Client: The target is a hydrophobin from Puccinia striiformis: MASIKIFSLFVAIALQGQAVLGQSCASKDFSQSVCGLVTFEGSKPVKFEVQLAEVDSSGQFSCDQQLTKMCCATDFKLGQTAKTQLVSVDLANFGTTCSTTTLKT

The starting nanobody, numbered sequentially along its chain, is: QVQLQESGGGLVQAGGSLRLSCAVSGSSTPFDVMGWYRQAPGKQREFVASISIGGTTDYRDSVKGRFTISRDNAKNTVYLQMNSLKPEDTAVYYCNAIRLNPYNRRIFRAYWGQGTQVTVSS

Modelled complex:
Amino acid sequence: MASIKIFSLFVAIALQGQAVLGQSCASKDFSQSVCGLVTFEGSKPVKFEVQLAEVDSSGQFSCDQQLTKMCCATDFKLGQTAKTQLVSVDLANFGTTCSTTTLKT
Amino acid sequence: QVQLQESGGGLVQAGGSLRLSCAVSGSSTPFDVMGWYRQAPGKQREFVASISIGGTTDYRDSVKGRFTISRDNAKNTVYLQMNSLKPEDTAVYYCNAIRLNPYNRRIFRAYWGQGTQVTVSS
């Protein structure tokens, strides 16, 4: 009489879910919600790209994990292309026209 | 709240030296990248130097050999030693501290100081 031992593999996935607190660009002067990408060579930033984010009814937005939430100046001209894809902007805008520190929670 | 405070700016004659310091308060965790930028009147802010937590340094070409960036991770402080100063080095100098997302190494947060004036007279 042949016995077959079947091993059941349970993979216990421990998900440490954290409630994602919403962030918004509520400042009057920095009201454009963007998802940003800064490219480095070594420790030096060399490229800055932004895409306009969709804002929900509460004024909050999200970005893909590879992108950084930022607020850009209200008068910063971003063309229609920025609504659908990342566009290059002058690196001088990083930390001046667009920043992470103007986000509100 | 994370805050950055620059110090060590001032007026110096061409050929002189200054040492800038930037102390971070509101966090004891070292930053992944710290750096210095500068802005002269009527010009855009420009990169000067950066240093990673692992010690990789990068410099603007016009300051290589004259400026040295260093950091003290235990003090959460970055320094800029500026030698052989020239009038074109005159600017407000801003320190910067970057925290990366540990999973994808993209910027999570970037913090900026208020700036310190460096004036180099001829």
């Amino acid at each position: 009489m042949a016995s077959i031992k079947i091993f059941s593999l349970f993979v216990a996935i421990a998900l440490q879910g954290q409630a994602v607190l919403g962030q918004s660009c509520a400042s009057k002067d920095f009201s454009q919600s963007v998802c940003g990408l800064v490219t480095f060579e070594g420790s030096k930033p060399v490229k800055f790209e932004v895409q306009l984010a969709e804002v929900d009814s509460s004024g909050q937005f999200s970005c893909d994990q590879q992108l950084t939430k930022m607020c850009c100046a209200t008068d910063f001209k971003l063309g229609q292309t920025a609504k659908t894809q990342l566009v290059s902007v002058d690196l001088a805008n990083f930390g001046t026209t667009c920043s992470t520190t103007t986000l509100k929670t | 709240q994370v805050q950055l405070q620059e110090s060590g700016g001032g007026l110096v004659q061409a050929g002189g030296s200054l040492r800038l310091s930037c102390a971070v308060s509101g966090s004891s965790t070292p930053f992944d990248v710290m750096g210095w930028y500068r802005q002269a009147p009527g010009k855009q802010r420009e990169f000067v130097a950066s240093i990673s937590i692992g010690g990789t340094t990068d410099y603007r070409d016009s300051v290589k050999g004259r400026f040295t960036i260093s950091r003290d991770n235990a003090k959460n402080t970055v320094y800029l030693q500026m030698n052989s100063l020239k009038p074109e080095d005159t600017a407000v100098y801003y320190c910067n501290a970057i925290r990366l997302n540990p999973y994808n190494r993209r910027i999570f947060r970037a913090y900026w100081g208020q700036g310190t004036q460096v004036t180099v007279s001829s």

Consultant: All structures and outcomes here are computed predictions, so real binding may differ.

Client: The first round puts valine in place of the binder's Tyr103 and glutamine in place of Arg109, both in CDR3. Tyr103 has no lasting contact, while Arg109 grazes target Gln23 and Thr100. Is this an improvement?

Consultant: No, predicted binding is neither better nor worse. Val103 makes no lasting contact either, and Gln109 only brushes Thr100, so probably little is at stake. The starting design remains the running best, and only improvements carry forward.

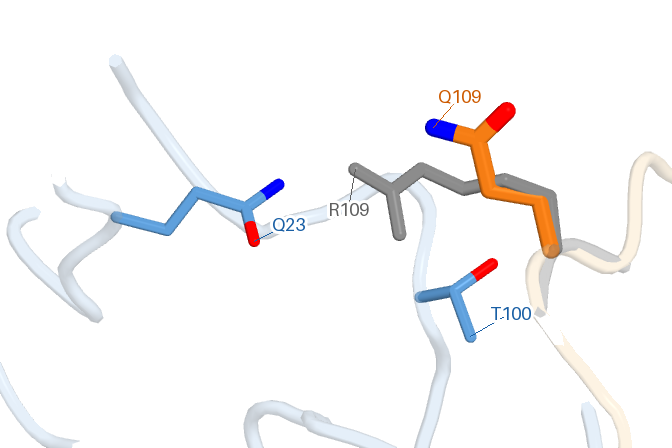
Glutamine (orange) in place of Arg109 (gray), with target Gln23 and Thr100 in blue. The close-ups each come from a single predicted structure, whose polar contacts are dashed; the text goes by what most predictions agree on, which may be fewer bonds.

Client: Ser50 in CDR2 hydrogen-bonds to the side chain and backbone of target Ser43. With glutamate in its place, is binding tighter?

Consultant: No, it is predicted to be far weaker, with no reliable binding position. A longer, charged side chain probably cannot reproduce that close serine pairing.

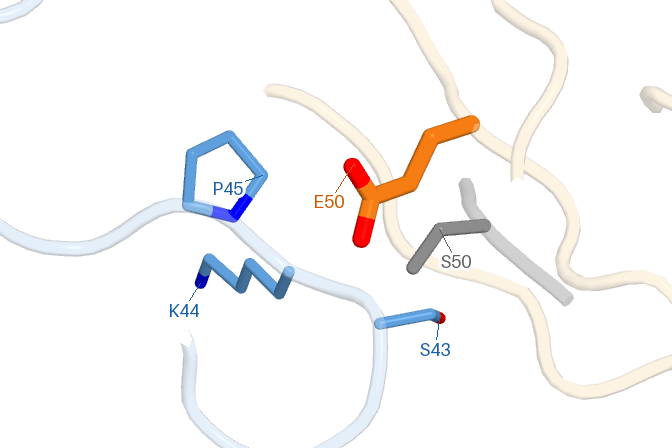
Glutamate in place of Ser50, with target Ser43, Lys44 and Pro45.

Client: Next come threonine in place of CDR2's Ser52, which skims target Ser43, and serine in place of CDR3's Ile98, which rests on target Phe40 and Phe94. Do they hurt?

Consultant: Yes, predicted binding suffers badly, and no convincing complex emerges. Losing hydrophobic cover for the two rings is a plausible cause, though neither replacement is isolated.

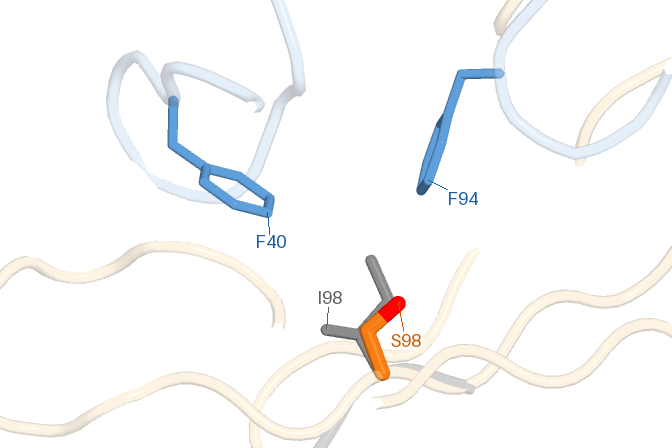
Serine in place of Ile98, overlaid on the earlier pose, with target Phe40 and Phe94.

Client: Ala110 in CDR3 touches target Phe94 and hydrogen-bonds through its backbone to target Thr100. In your view, does valine in its place make the binder stick better?

Consultant: No, modelled binding is worse. Val110 keeps those contacts and adds packing against target Gly95 and Thr100, but the binder's framework loses touch with target Ala92 and Pro45. Extra nonpolar bulk may disturb the wider fit.

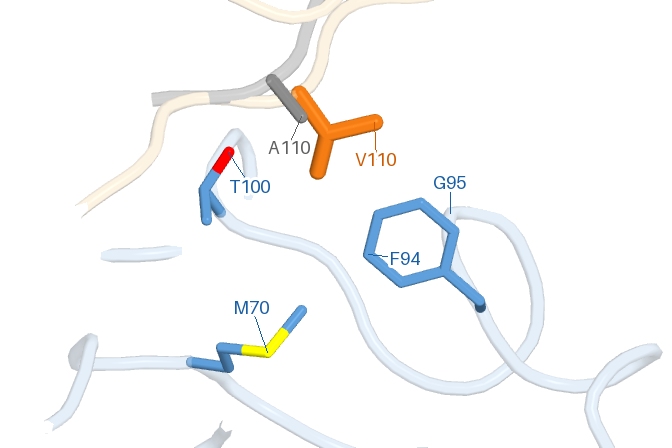
Valine in place of Ala110, with target Phe94, Gly95 and Thr100.

Client: Consider glycine in place of CDR2's Thr56 and valine in place of CDR3's Ile107. Their backbones bond to target Ser43 and Thr68 respectively, and Ile107 lies against target Val38, Phe40, Thr68 and Phe94. Is that an improvement?

Consultant: Yes, a predicted improvement, and both enter the running best. Gly56 only grazes Ser43, while Val107 keeps Val38, Phe40 and the Thr68 bond. These reduced contacts don't explain the gain, and neither replacement can be credited alone.

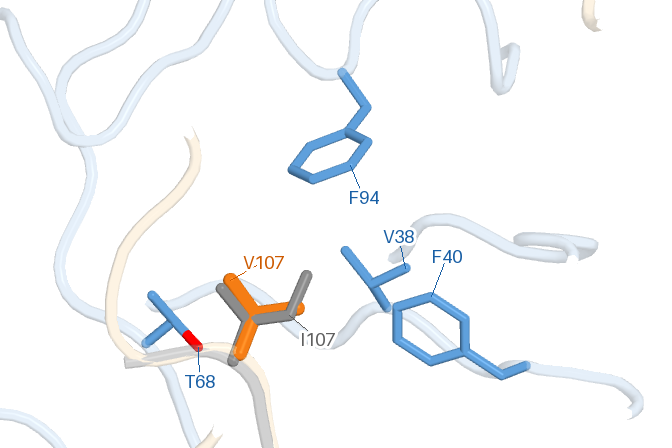
Valine in place of Ile107, with target Val38, Phe40, Thr68 and Phe94.

Client: Now take tyrosine in place of CDR1's Val33, glycine in place of Ser50 and proline in place of Gly56. The old residues respectively touch, hydrogen-bond to and skim target Ser43. Does this bind more tightly than the running best?

Consultant: No, expected binding is far weaker, and the binder's placement becomes uncertain. Crowding Ser43 while removing its hydroxyl partner could be responsible, as could proline's rigidity.

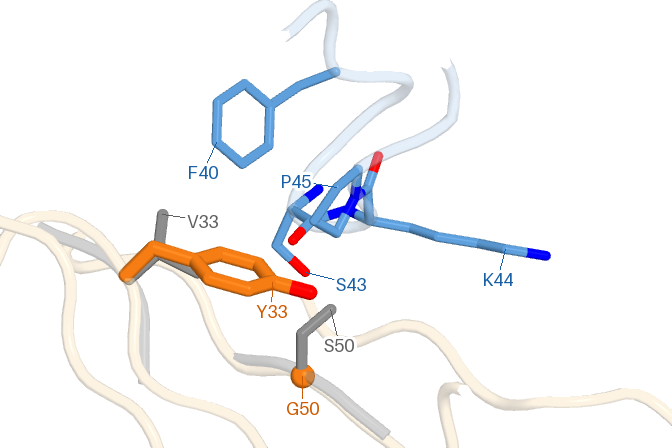
Tyrosine in place of Val33 and glycine in place of Ser50, overlaid on the earlier pose, with target Phe40, Ser43, Lys44 and Pro45.

Client: Arg106 in CDR3 leans on target Leu37 and Gln66. Does serine in its place hurt?

Consultant: Yes, the predicted loss is large. Ser106 keeps Gln66, loses Leu37 and gains a backbone bond to target Thr68. Binder Val107 gives up target Val38, Phe40 and Thr68, while its neighbour Phe108 takes over Val38 and Thr68. The loop apparently rearranges unfavorably in this setting.

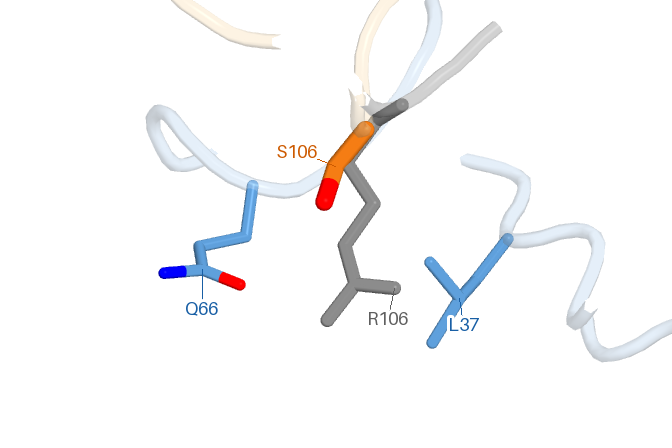
Serine in place of Arg106, with target Leu37 and Gln66.

Client: Would you expect better sticking with aspartate in place of Ser50, the binder's hydrogen-bond partner for target Ser43?

Consultant: No, predicted binding is much worse, with no trustworthy arrangement. Aspartate is shorter than glutamate yet also fares badly, suggesting that charge or the missing hydroxyl matters beyond length.

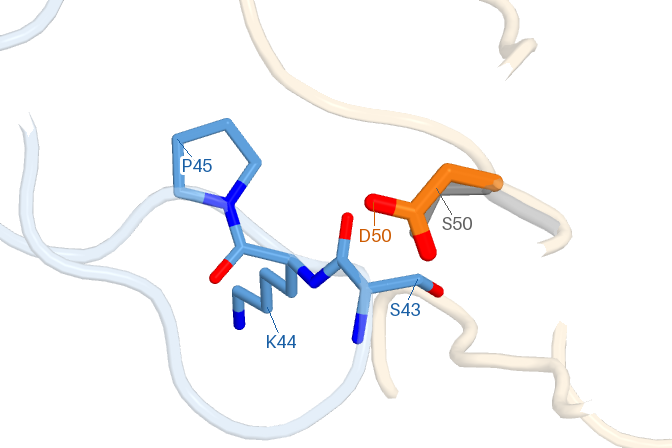
Aspartate in place of Ser50, overlaid on the earlier pose, with target Ser43, Lys44 and Pro45.

Client: Is methionine in place of binder Ala110, which contacts target Phe94 and Thr100, an improvement?

Consultant: No, a large predicted regression. Met110 retains both contacts and reaches target Gly95, but binder Val107 loses its hold as Phe108 moves in. As with valine, nonpolar bulk seems to displace the loop.

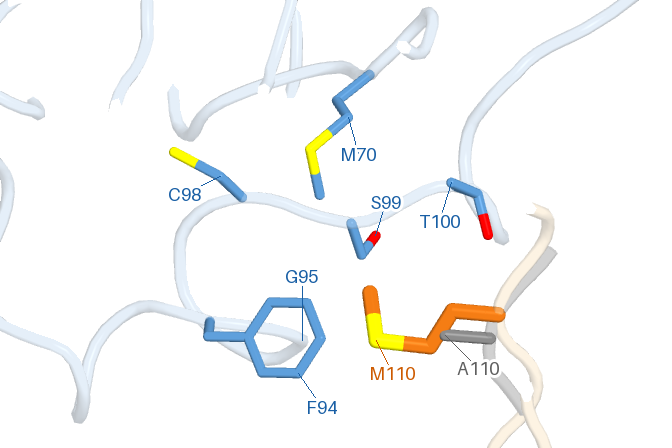
Methionine in place of Ala110, with target Met70, Phe94, Gly95 and Thr100.

Client: Binder Arg109 only brushes target Gln23 and Thr100. Does tyrosine in its place give tighter binding?

Consultant: No, computed binding is much weaker. Tyr109 lies against target Thr100 and Thr101 and bonds to the Thr100 backbone, yet binder Val107 again loses its partners. The local gain probably costs too much elsewhere in CDR3.

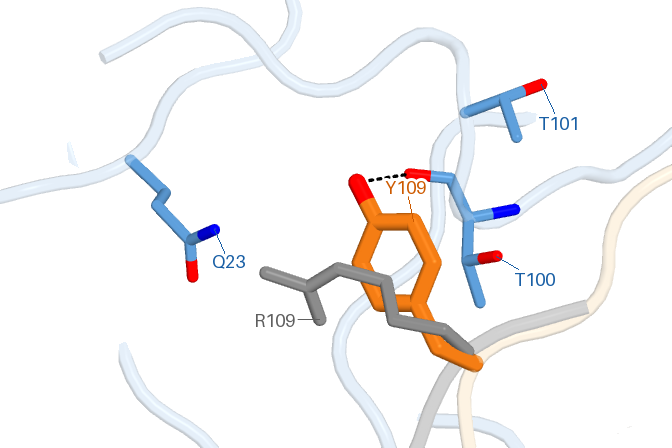
Tyrosine in place of Arg109, with target Gln23, Thr100 and Thr101.

Client: This round has valine in place of CDR2's Ile51, which grazes target Ser43, and threonine in place of CDR3's Phe108, which grazes target Thr68 and Thr100. Does it hurt?

Consultant: Yes, predicted binding drops sharply. Both new residues make the same faint contacts, so the contacts offer no explanation.

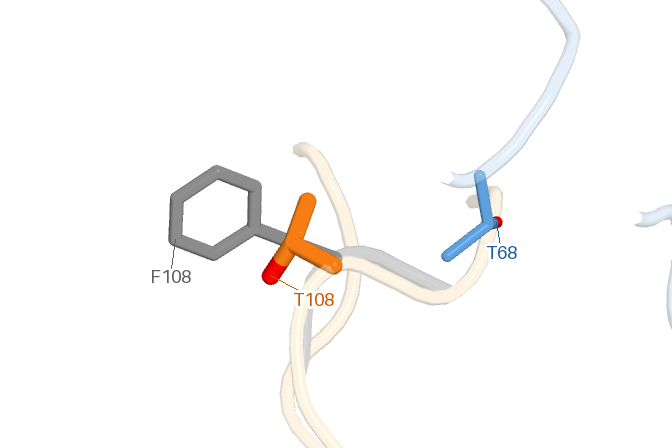
Threonine in place of Phe108, with target Thr68.

Client: Take lysine in place of binder Ile51, tryptophan in place of Ser52 and isoleucine in place of Val107. The first two positions skim target Ser43, and Val107 holds target Val38, Phe40 and Thr68. Does the binder stick better?

Consultant: No, it is expected to bind far worse, and no dependable complex appears. The starting design accommodates Ile107, so suspicion falls on the large CDR2 side chains, though neither is tested alone.

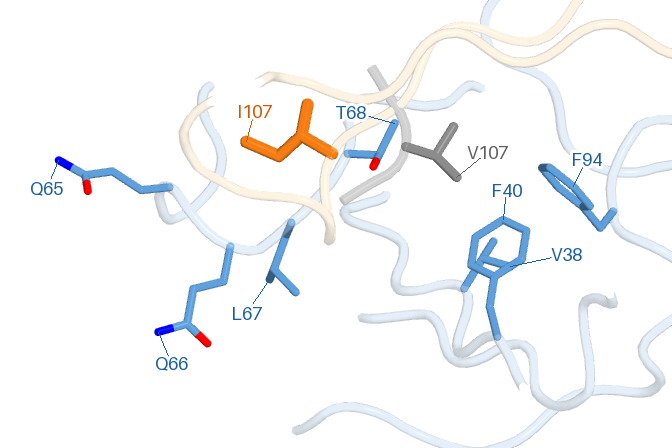
Isoleucine in place of Val107, overlaid on the earlier pose, with target Val38, Phe40, Thr68 and Phe94.

Client: CDR2's Asp58 hydrogen-bonds to target Ser43 and touches target Lys44. Is glutamate in its place an improvement, together with phenylalanine in place of binder Ala110, beside target Phe94 and Thr100?

Consultant: No, a severe predicted regression, leaving the binding position unresolved. Both replacements enlarge residues at seemingly snug sites, and either could be responsible.

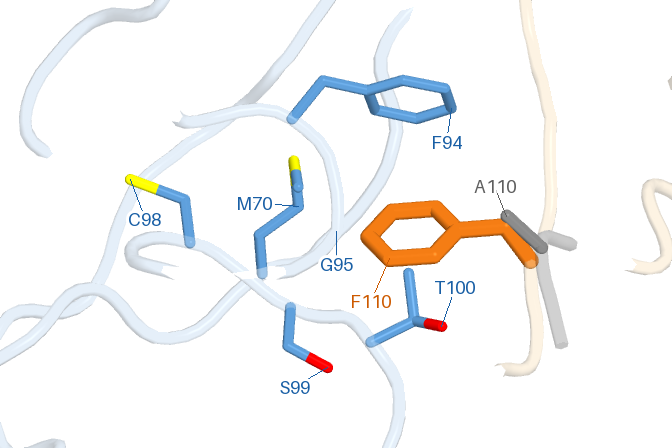
Phenylalanine in place of Ala110, with target Met70, Phe94, Gly95 and Thr100.

Client: Suppose the binder has glutamate in place of Asp58, phenylalanine in place of Ile98 and tyrosine in place of Arg106. On the target, the first meets Ser43 and Lys44, the second Phe40 and Phe94, and the third Leu37 and Gln66. Is binding tighter?

Consultant: No, modelled binding is far weaker, without a credible placement. The rings may crowd the interface, or glutamate may spoil the Ser43 bonds; the effects can't be separated.

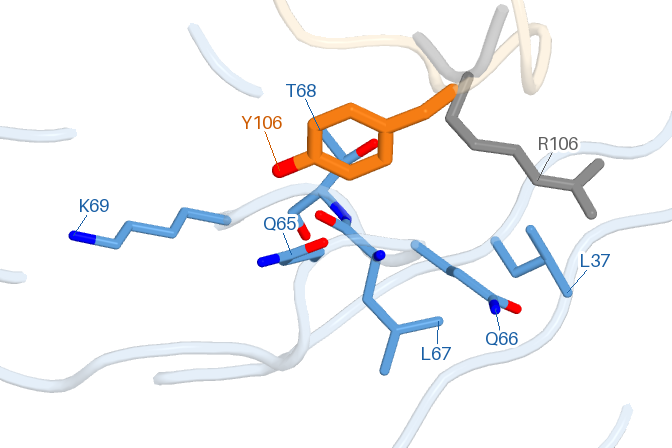
Tyrosine in place of Arg106, overlaid on the earlier pose, with target Leu37, Gln66 and Thr68.

Client: Does it hurt to pair glutamate in place of Asp58, partner of target Ser43, with threonine in place of Val107, which sits on target Val38 and Phe40?

Consultant: Yes, the predicted harm is large. Glu58 touches target Ser43 and Lys44 but loses the hydrogen bonds, perhaps through excess length. Polar Thr107 leaves the hydrophobic patch and drops the backbone bond to target Thr68. Either loss could matter.

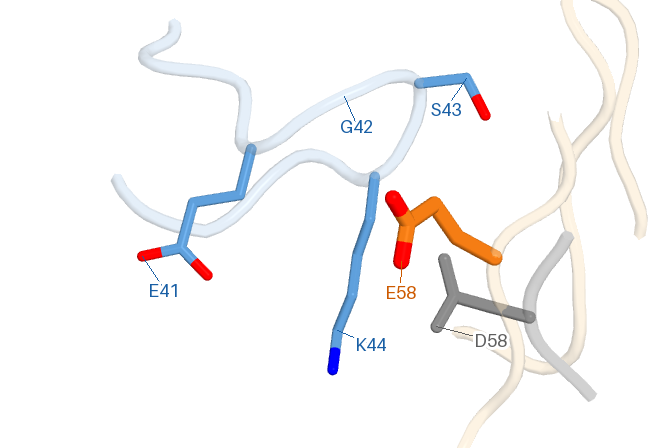
Glutamate in place of Asp58, with target Ser43 and Lys44.

Client: What is your view of aspartate in place of binder Ala110, next to target Phe94 and Thr100? Does it stick better?

Consultant: Yes, predicted binding improves, and Asp110 joins the running best. It keeps alanine's contacts and adds hydrogen bonds to target Ser99 and Thr100. Its short carboxylate likely suits those hydroxyls in a way nonpolar side chains cannot.

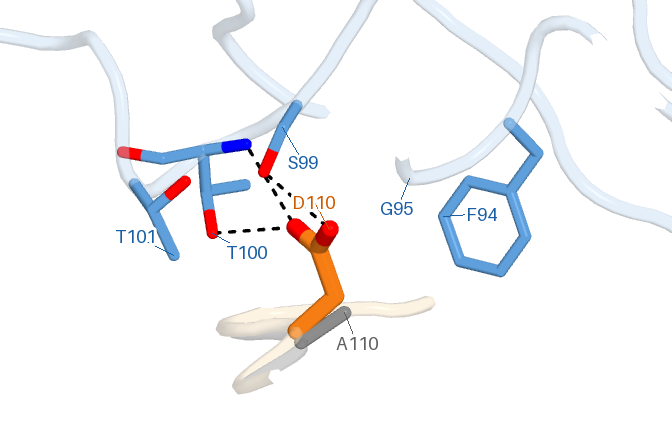
Aspartate in place of Ala110, with target Phe94, Ser99 and Thr100.

Client: Is phenylalanine in place of that Asp110, now bonded to target Ser99 and Thr100, an improvement?

Consultant: No, a major predicted regression. Phe110 rests on target Phe94 and Gly95, keeping only the backbone bond to Thr100. The binder shifts and its Val107 loses its grip, consistent with this site preferring a compact polar residue.

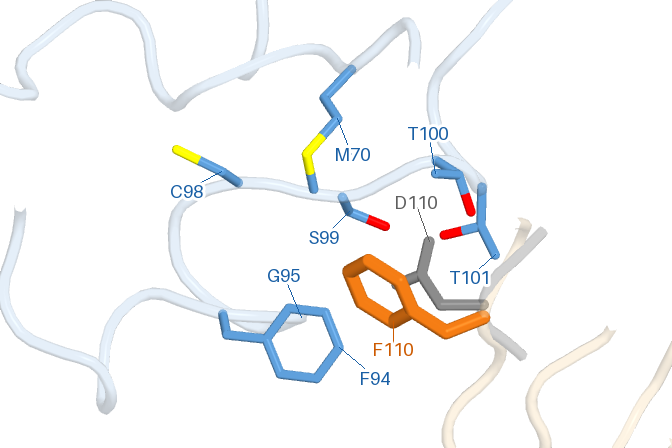
Phenylalanine in place of Asp110, with target Phe94, Gly95, Ser99 and Thr100.

Client: In CDR3, consider leucine in place of Ile98, proline in place of Arg105 and serine in place of Arg106. Ile98 touches target Phe40 and Phe94, Arg105 has no regular partner, and Arg106 meets target Leu37 and Gln66. Is binding tighter?

Consultant: Yes, it is predicted to be tighter, and all three are kept. Leu98 retains Phe40, Pro105 has no lasting contact, and Ser106 hydrogen-bonds to target Gln66 and Thr68. Framework Tyr37 gains contact with target Pro45, and framework Arg45 bonds to target Gly95. Binder Val107 trades Val38 and Phe40 for Gln66, and Ser50's backbone releases target Ser43.

Ser106 alone fares badly, so context appears decisive. Proline might shape the loop, but Leu98 or the inherited Asp110 could equally matter.

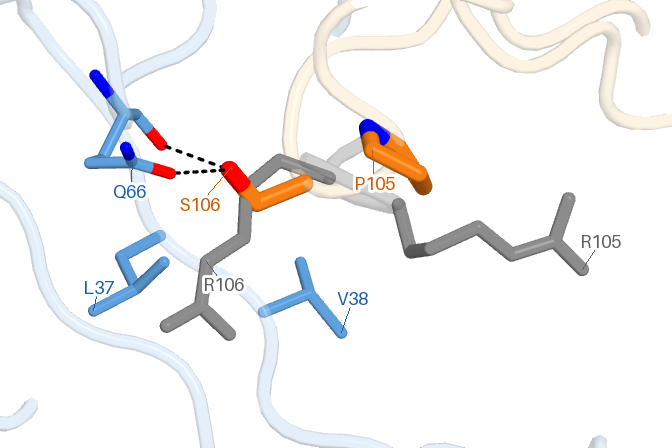
Serine in place of Arg106 and proline in place of Arg105, with target Leu37, Val38 and Gln66.

Client: Which design is best overall?

Consultant: The one carrying Gly56, Leu98, Pro105, Ser106, Val107 and Asp110, predicted to bind far better than the start: QVQLQESGGGLVQAGGSLRLSCAVSGSSTPFDVMGWYRQAPGKQREFVASISIGGGTDYRDSVKGRFTISRDNAKNTVYLQMNSLKPEDTAVYYCNALRLNPYNPSVFRDYWGQGTQVTVSS

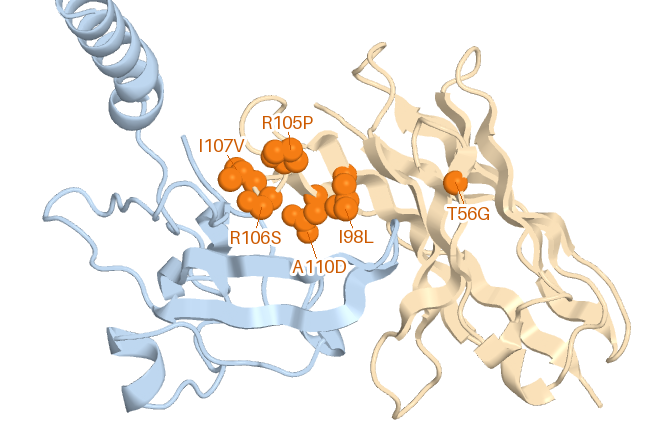
The final complex, with the target pale blue, the binder pale orange and side chains that differ from the start as orange spheres.

Client: What does this target want from a binder?

Consultant: The predictions favor short hydrogen-bonding side chains, binder Ser50 and Asp58, around target Ser43. They favor hydrophobic cover for target Val38, Phe40, Met70 and Phe94, supplied by binder Leu98, Phe108 and Trp112, with aromatic framework Tyr37 and Phe47 against target Pro45. At the polar edges, they favor Asp110 against target Ser99 and Thr100, and Ser106 against target Gln66, the latter only with its accompanying replacements.

They disfavor acids at binder position 50, larger nonpolar residues at 110 and tyrosine at 109. Glutamate at 58 and polar residues at 98, 107 or 108 also look risky, though they appear only in combinations. Above all, they favor a CDR3 that fits as a whole, since extra contacts at one residue can cost its neighbours theirs.